# Designing a minibinder against a Planctomycetia sulfatase-modifying factor domain

The target is a sulfatase-modifying factor enzyme-like domain-containing protein from Planctomycetia.

Target sequence: MGLQSDNRASSTRQRTNEHDGSLLIFIPGGEFTMGSEAYSDERPTHRVQVNSFWIGRTEITNAMYRRFQLETNHRPSDFLNDKLYNGDDQPVVGVDFADASAYCDWAGGRLPTEAEWEYAARGDDGRTYAWGNEEPNHDRAVYGLVYGKGGKAAPVGTTPGDVSPFGVMDMAGNVLEWCADWAAAYDRDSGPPQRNPRGAAQGTHRIMRGGCWVYQANSLRTTARFFTVPHQKVSFGGFRLVVDA

Starting binder: MFDPEKVKKRVEKAAEELEEEFSDFDLVLFFERSPDPDTSFIAVVMVENPGGGMVKAFEFKFDPDDVDDFPELIDKVLKDAKESMKFLKKFRKR

Co-folded model of the target and the binder:
């Protein structure tokens, strides 16, 4: 049958999550070098192995978050009434870690771990950005926009160059994305790959990844780490869904 | 009554206090109104690595009609910024 070469044209395995309508990309499990030598909080590089998982092709949108609110009576996002940030296809923003976690539980999944996020963005070839090593431009990422002068997230999935090796979109810029991990320095790599690391058991700050529309090009690197207190809500911070495979 | 210049000066004073405590970072504090004129004002604290490049930002949204709460709002932003700056210093020691 001629479809075996053509099922590779559809080889990015996708499904719709019935709970929230989001599109999920299958990430086959694998091993990669996590981190970089660029900044002290990205050091040291170390080997990680992650199991297979499904990840949202994009961040969660305001339309999806509204379904969650209606079904659960959850509090609205902080920017529900702000016309710059509340478009149906824009990422939901102004949600804290507890909000994002509650959404993901309702949707039948969870937030990505930091390792899952980085693997989904980077694959295993050590690339600097989701698309590879070429310098950012505005076909590749939403970044470098000016706060107070119309800067905002773009609708999800509309930046065609912002595609990871697995077909995951918007992994560079647009909005910062909550991860499940408490932020901690990476341990020294002196042993076998860490399997499905989940971060520190306790902490004061949660990990965010990806950069955002207000940050500059250096923040778009797949290895860039961000963190804030769990109750922080910002106009450039949202999240995406992971579902166990 | 909301006074943007009074708010700006309070934010600038808060920035000076943070810079004294965390002199090994470049702190950028600014106060901007929301781009939508019907919405609240936003204060932003941005933390940069020495030599440029943004590390993180804290954004604080407030309603100008709640002007009596402004000192508490600034104190909250300062507290969160200080906690995050202390956390980042731990990364540098490791």
């Amino acid at each position: 049958m001629g479809l075996q070469s053509d099922n590779r044209a559809s080889s990015t395995r996708q499904r719709t999550n019935e709970h929230d309508g989001s599109l999920l990309i299958f990430i086959p499990g694998g091993e990669f070098t996590m981190g970089s030598e660029a900044y002290s909080d990205e050091r040291p590089t170390h080997r990680v192995q992650v199991n297979s998982f499904w990840i949202g092709r994009t961040e969660i949108t305001n339309a999806m978050y509204r379904r969650f609110q209606l079904e659960t009576n959850h509090r609205p996002s902080d920017f529900l009434n702000d016309k710059l940030y509340n478009g149906d296809d824009q990422p939901v923003v102004g949600v804290d870690f507890a909000d994002a976690s509650a959404y993901c539980d309702w949707a039948g999944g969870r937030l990505p771990t930091e390792a899952e996020w980085e693997y989904a963005a980077r694959g295993d070839d050590g690339r600097t950005y989701a698309w590879g090593n070429e310098e950012p431009n505005h076909d590749r990422a939403v970044y470098g926009l000016v706060y107070g002068k119309g800067g905002k997230a773009a609708p999800v999935g509309t930046t065609p160059g912002d595609v990871s090796p697995f077909g995951v979109m918007d992994m560079a810029g647009n909005v910062l994305e909550w991860c499940a991990d408490w932020a901690a320095a990476y341990d020294r790599d002196s042993g076998p790959p860490q399997r499905n690391p989940r971060g520190a058991a306790q902490g004061t700050h949660r990990i965010m990844r990806g950069g955002c529309w207000v940050y500059q090009a250096n923040s778009l690197r797949t290895t860039a780490r961000f963190f804030t207190v769990p109750h922080q809500k910002v106009s450039f911070g949202g999240f995406r869904l992971v579902v166990d495979a | 009554m909301f006074d943007p210049e009074k708010v700006k000066k309070r934010v600038e004073k808060a920035a000076e206090e943070l810079e004294e405590e965390f002199s090994d970072f470049d702190l950028v504090l600014f106060f901007e109104r929301s781009p939508d004129p019907d919405t609240s004002f936003i204060a932003v604290v941005m933390v940069e690595n020495p030599g440029g490049g943004m590390v993180k930002a804290f954004e604080f949204k407030f309603d100008p009609d709640d002007v009596d709460d402004f000192p508490e709002l600034i104190d909250k932003v300062l507290k969160d910024a200080k906690e995050s700056m202390k956390f980042l210093k731990k990364f540098r020691k490791r």

All structures and effects here are computed, and none has been measured at the bench.

## The loop and the second helix

The first variant puts arginine in place of the binder's Thr39 and methionine in place of Leu88. Against the template, the best design so far, predicted binding is about equivalent. In the loop, Arg39 turns a glancing contact into a salt bridge with the target's Asp82, but the binder's Ser34 loses its hydrogen bond to that aspartate, so the changes may cancel. Met88 rests on the target's Phe227 as leucine does. Neither swap is kept.

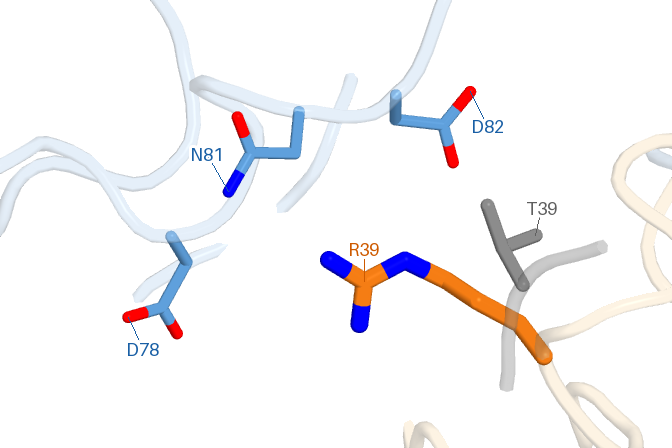
Arginine in place of Thr39 near the target's Asp78, Asn81 and Asp82, with the old side chain gray, the new one orange and target residues blue. Only one of the repeated predictions is pictured each time, with dashes for its possible hydrogen bonds; some don't hold up in repeat predictions, and the text doesn't count them.

Phenylalanine in place of Ser84, with aspartate in place of Phe87, is predicted to reduce affinity. In the template's second helix, Ser84 hydrogen-bonds to the target's His205, and Phe87 lies against its Ala183, His205 and Phe227. The variant has no reliable pose, but crowding a small polar site and charging a greasy one could each do harm.

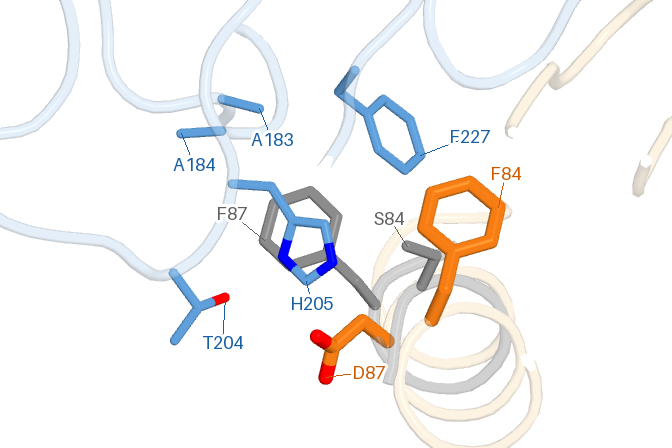
Phenylalanine in place of Ser84 and aspartate in place of Phe87, laid onto the earlier pose beside the target's Ala183, His205 and Phe227.

## The sheet and its neighbours

Valine in place of Glu59, with leucine in place of Phe91, pushes predicted binding downward. Again the model cannot place the binder convincingly. Glu59, on the third strand, hydrogen-bonds to the target's Tyr147 and Ser235 and lies against its Val234 and Phe236; valine's side chain can make no such bonds. That looks costlier than trimming Phe91, which covers the target's Asp41, Ala184, Ala185 and Phe227, though the pair cannot separate the two.

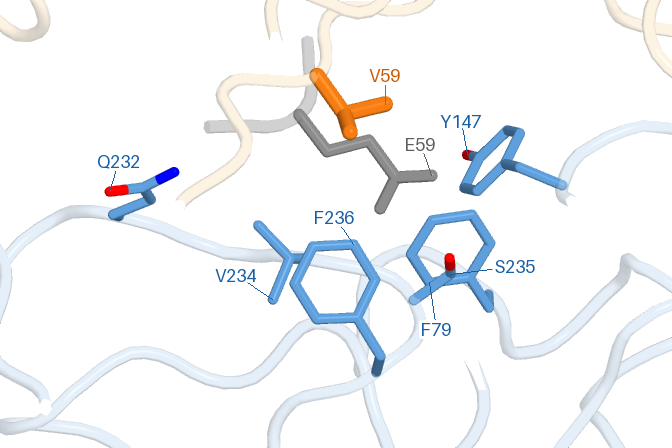
Valine in place of Glu59 among the target's Tyr147, Val234, Ser235 and Phe236.

The next variant has aspartate in place of Glu32, glutamine in place of both Asp36 and Lys61, and leucine in place of Phe87. Its computed binding roughly matches the template's. Asp32 falls short of the target's Tyr147, Gln61 gives up a hydrogen bond to the backbone of its Asp78, and Leu87 keeps its His205 and Phe227 but not Ala183. Removing the repulsion between the binder's Asp36 and the target's Asp82 may compensate. The template is unchanged.

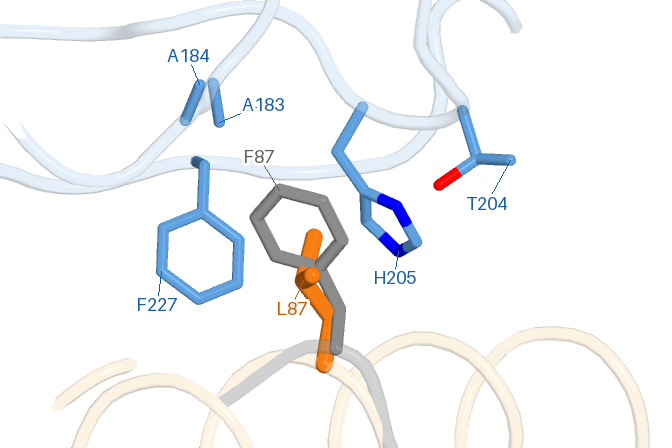
Leucine in place of Phe87 beside the target's Ala183, His205 and Phe227.

Valine in place of Phe41, with proline in place of Met54, comes out as affinity-enhancing in the model. Binder position 41, on the second strand, has no lasting target contact either way. On the third strand, Pro54 meets the target's Phe226, where methionine meets its Tyr215. Proline may stiffen the strand usefully, but the contacts offer little explanation, and Ser34 even loses its hydrogen bond. This variant becomes the template.

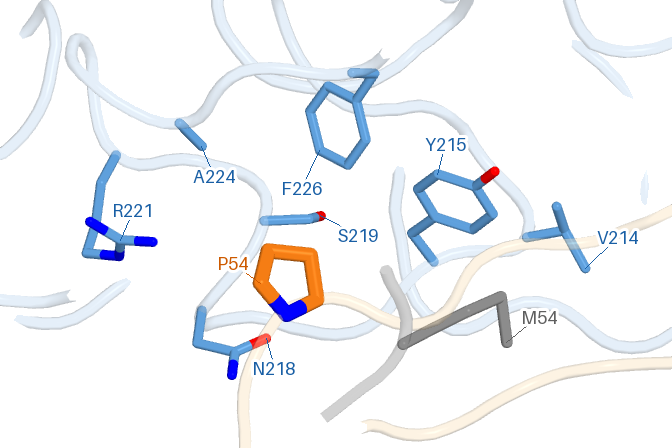
Proline in place of Met54 near the target's Val214, Tyr215 and Phe226.

Now arginine goes in place of both Asp38 and Thr39, valine in place of Ala57 and leucine in place of Glu59. Predicted binding falls steeply, and no trustworthy pose emerges. The template's two loop residues touch the target's Asp82, Lys83 and Leu84, while Ala57 sits against its Phe236. Arg38 might repel that lysine, and leucine cannot reproduce Glu59's side-chain hydrogen bonds, but the blame cannot be apportioned.

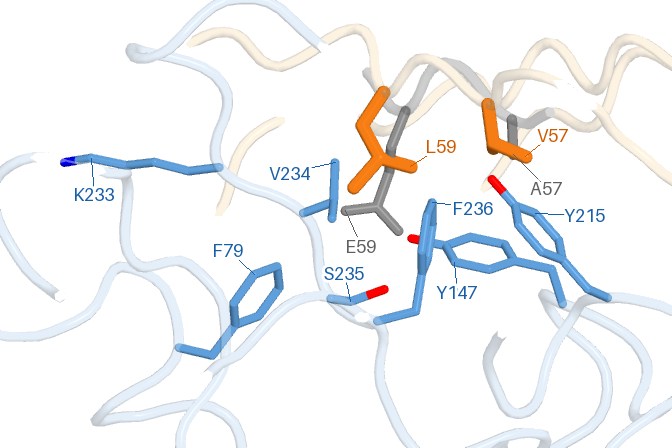
Leucine in place of Glu59 and valine in place of Ala57, facing the target's Tyr147, Tyr215, Ser235 and Phe236.

With isoleucine in place of Val44 and threonine in place of Ser84, the prediction is weaker than for the template. Thr84 keeps the hydrogen bond to the target's His205 and adds some packing there. Ile44, on the second strand, loses valine's contact with the target's Tyr147, which makes it the likelier culprit despite being only one carbon larger.

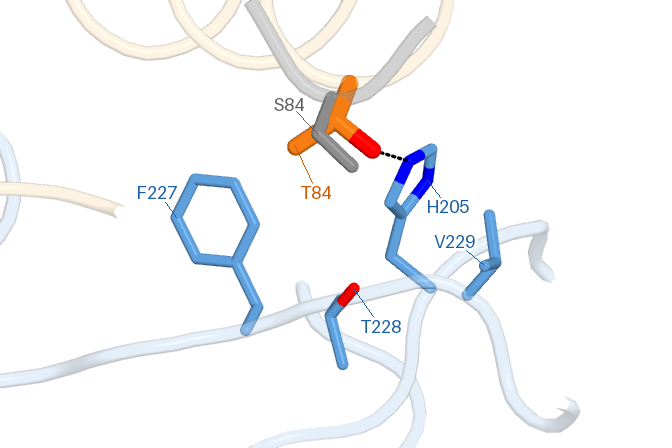
Threonine in place of Ser84 beside the target's His205, Phe227 and Val229.

Valine in place of Glu32, with lysine in place of Asp38, is modelled as affinity-reducing. Glu32, on the first strand, lies along the target's Tyr147 and Gly148 and hydrogen-bonds to the glycine's backbone; valine does neither. Lys38 abandons the target's Lys83, plausibly through like-charge repulsion, and the binder's Ile42 also slips off the target's Tyr147.

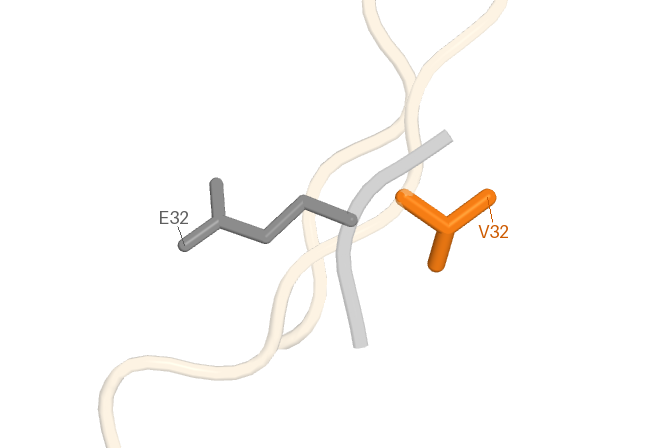
Valine in place of Glu32, with the old binder laid onto the new pose and no target residue near enough to draw.

Threonine in place of Pro35, with methionine in place of Lys56, moves computed binding upward. Neither residue at loop position 35 holds the target steadily. Lys56 hydrogen-bonds to the backbone of the target's Phe227, whereas Met56 packs against that residue, a natural partner for a flexible nonpolar chain. The binder's Val55 gains a backbone-to-backbone hydrogen bond with the same phenylalanine, and Ile42 reaches the target's Phe79, although Ala57 loses its bond to the target's Tyr215. A better-seated strand may explain the gain. Both swaps join the template.

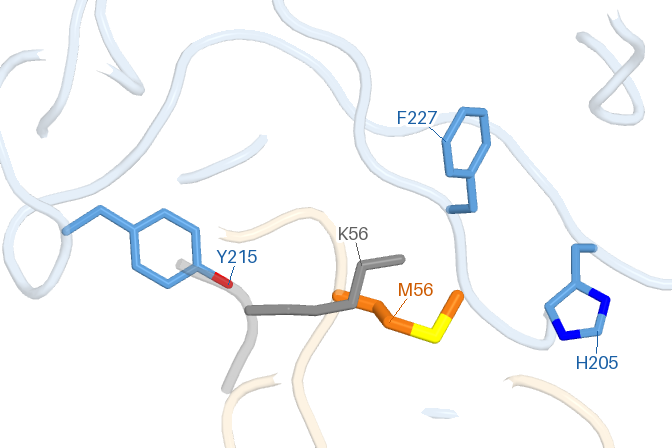
Methionine in place of Lys56 near the target's His205, Tyr215 and Phe227.

Arginine in place of Met46, with glutamine in place of Glu59, is expected to bind more weakly than the template. Methionine leans on the target's Tyr215 from the second strand, but arginine only grazes it. Gln59 keeps the hydrogen bonds to the target's Ser235 and loses the one to its Tyr147, perhaps because a neutral amide is a poorer acceptor than a carboxylate. Val55's backbone bond goes too.

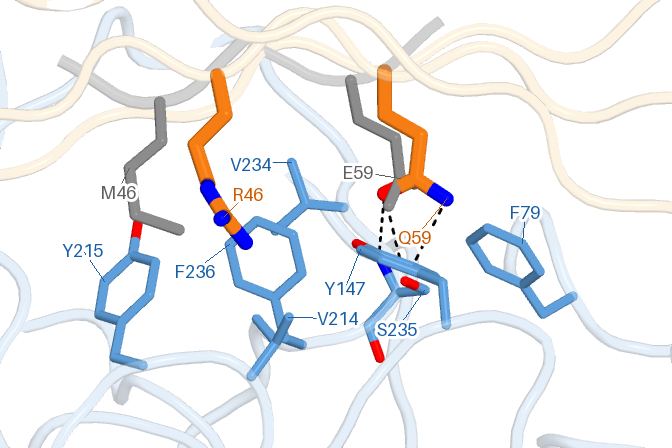
Glutamine in place of Glu59 and arginine in place of Met46, near the target's Tyr147, Tyr215 and Ser235.

## The helical face and the interface margins

The next variant carries glutamate in place of Asp38, alanine in place of Ser40, phenylalanine in place of Met56 and leucine in place of Phe87. Together they reduce predicted affinity. Positions 38 and 40 give up hydrogen bonds to the target's Lys83 and Asp82, Phe56 merely brushes its Phe227, and Leu87 misses its Ala183. The binder shifts, pulling Ile42 and Val44 off the target's Tyr147, and new hydrogen bonds from Ser34 and Thr35 apparently do not make up for it.

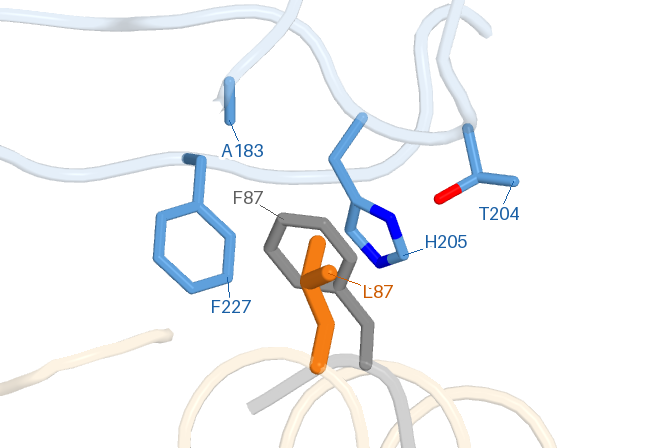
Leucine in place of Phe87, with the target's Ala183, Thr204, His205 and Phe227.

Aspartate in place of Phe30, with asparagine in place of Asp80, sends modelled binding downward. The first-strand phenylalanine packs against the target's Tyr147, a contact that small, charged aspartate does not keep. In the helix, Asp80 touches the target's Val229 and hydrogen-bonds to its His231. Asparagine holds neither despite its similar shape, so the charge may matter. Either loss could account for the result.

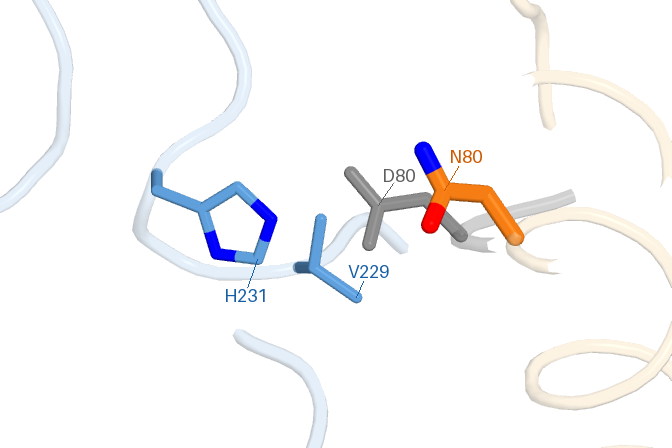
Asparagine in place of Asp80 near the target's Val229 and His231.

Valine in place of Ala57, with arginine in place of Leu88, is computed to be weaker than the template. Arg88 stays on the target's Phe227 and adds a salt bridge to its Asp41. Val57 still touches the target's Phe236 but loses a backbone hydrogen bond to its Gln232, while the binder's Glu32, Met46 and Pro54 lose their tyrosine contacts. The branched valine may be unseating the sheet.

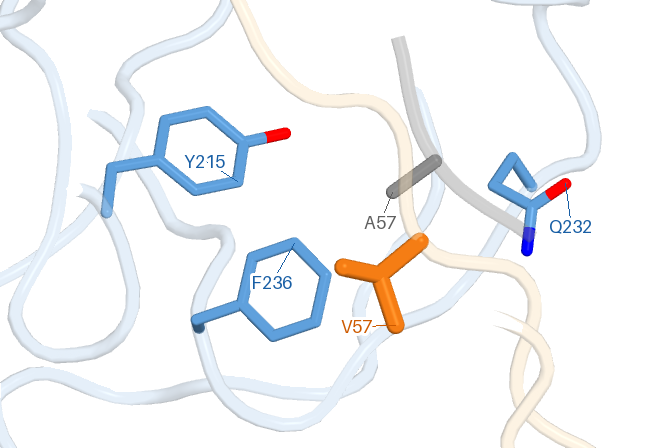
Valine in place of Ala57 among the target's Tyr215, Gln232 and Phe236.

Aspartate in place of Glu83, with serine in place of Arg94, also registers as affinity-reducing in the prediction. Helix position 83 only skims the target's His205 with either acid. Serine at the binder's C-terminus loses arginine's contact with the target's Ala185, and Lys61 comes off the target's Asp78. These modest changes do not clearly explain the drop.

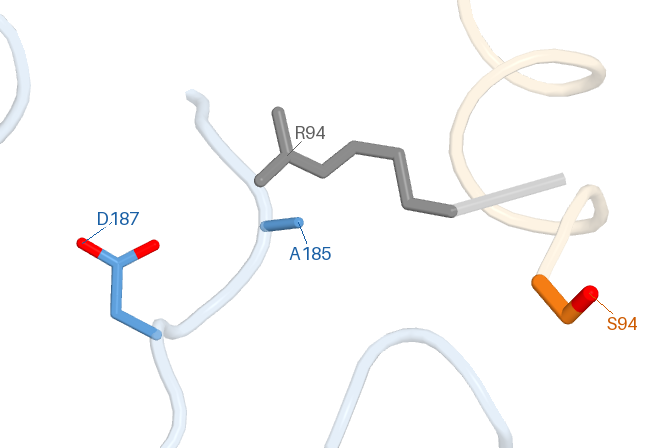
Serine in place of Arg94 near the target's Ala185 and Asp187.

Glycine in place of Glu32, with leucine in place of Phe87, pulls expected binding down. Glycine has no side chain to lay along the target's Tyr147 and Gly148, and may loosen the strand. Leu87 again misses the target's Ala183, and Val55's backbone bond disappears. Since Leu87 and a shortened residue 32 appeared together earlier without a net penalty, glycine's flexibility or the different template may matter.

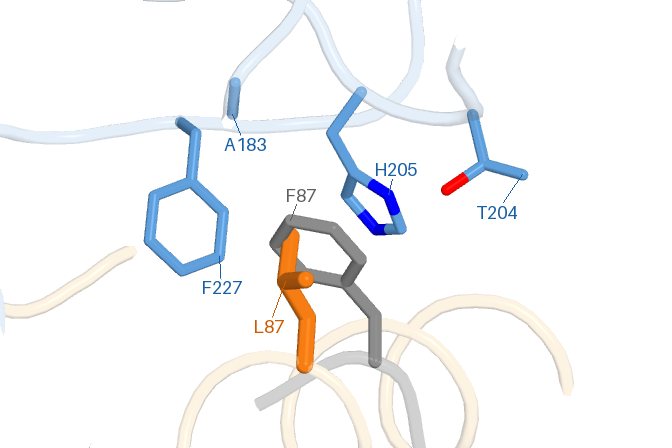
Leucine in place of Phe87 near the target's Ala183, His205 and Phe227.

Another variant has lysine in place of both Glu5 and Gly52, arginine in place of Leu88 and leucine in place of Phe91. Predicted binding is stronger than the template's. Lys5, in the first helix, makes no lasting contact, and Lys52 just grazes the target's Gln216. Arg88 stays on the target's Phe227, while Leu91 keeps its Ala184, Ala185 and Phe227 but releases its Asp41. The binder shifts: Ser34, Thr35 and Asp36 engage the target's Asp82, Lys83 and Asn81, at the expense of several sheet contacts. Added positive charge may help, with the binder's Arg92 now salt-bridged to the target's Asp41. However, Arg88 and Leu91 each appeared in a weaker variant, and no single swap can take the credit. All four are kept.

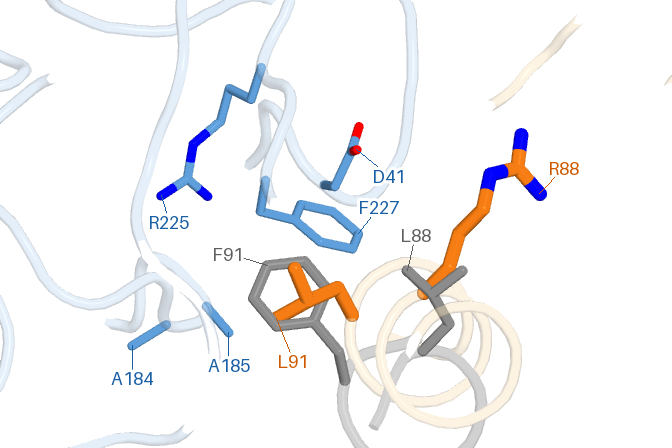
Leucine in place of Phe91 and arginine in place of Leu88, beside the target's Asp41, Ala184, Ala185 and Phe227.

## What the target wants

That variant is the best overall, with a confidently modelled interface and predicted binding far stronger than the starting design's. It carries Lys5, Thr35, Val41, Lys52, Pro54, Met56, Arg88 and Leu91.

Final binder: MFDPKKVKKRVEKAAEELEEEFSDFDLVLFFERSTDPDTSVIAVVMVENPGKGPVMAFEFKFDPDDVDDFPELIDKVLKDAKESMKFRKKLRKR

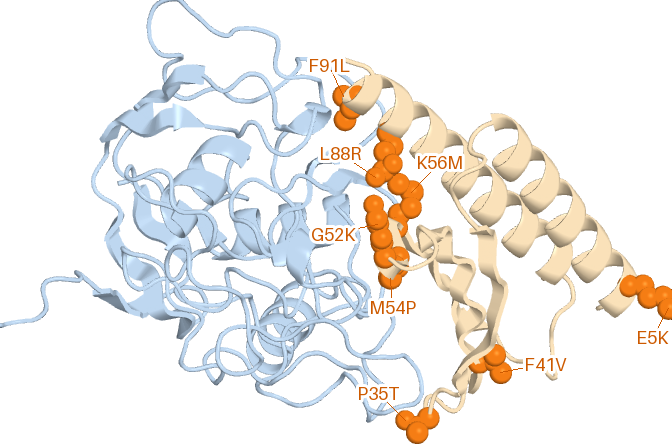
The final complex, with the target pale blue, the binder pale orange and side chains that differ from the start shown as orange spheres.

On the binder's sheet, the predictions favor glutamate at 59, bonded to the target's Tyr147 and Ser235; every variant replacing it fares worse. They also favor Phe30, Glu32, Val44 and Met46 around that tyrosine, and a small alanine at 57 against the target's Phe236. Pro54 and Met56 belong to improved variants, though neither was tested alone.

Along the helix, the model prefers Asp80 and Ser84 as hydrogen-bond partners for the target's His231 and His205. Nonpolar side chains at 87 and 91, with a long one at 88, cover the target's Phe227 and nearby alanines. In the loop, small polar residues suit the target's Asn81 to Lys83 stretch.

The predictions argue against hydrophobic residues at 59, extra bulk at 44, 57 or 84, aspartate on the aromatic contacts at 30 and 87, and replacing Asp38, though all of this is inferred from combined swaps. A new salt bridge is no guarantee of better predicted binding when existing contacts are lost along the way.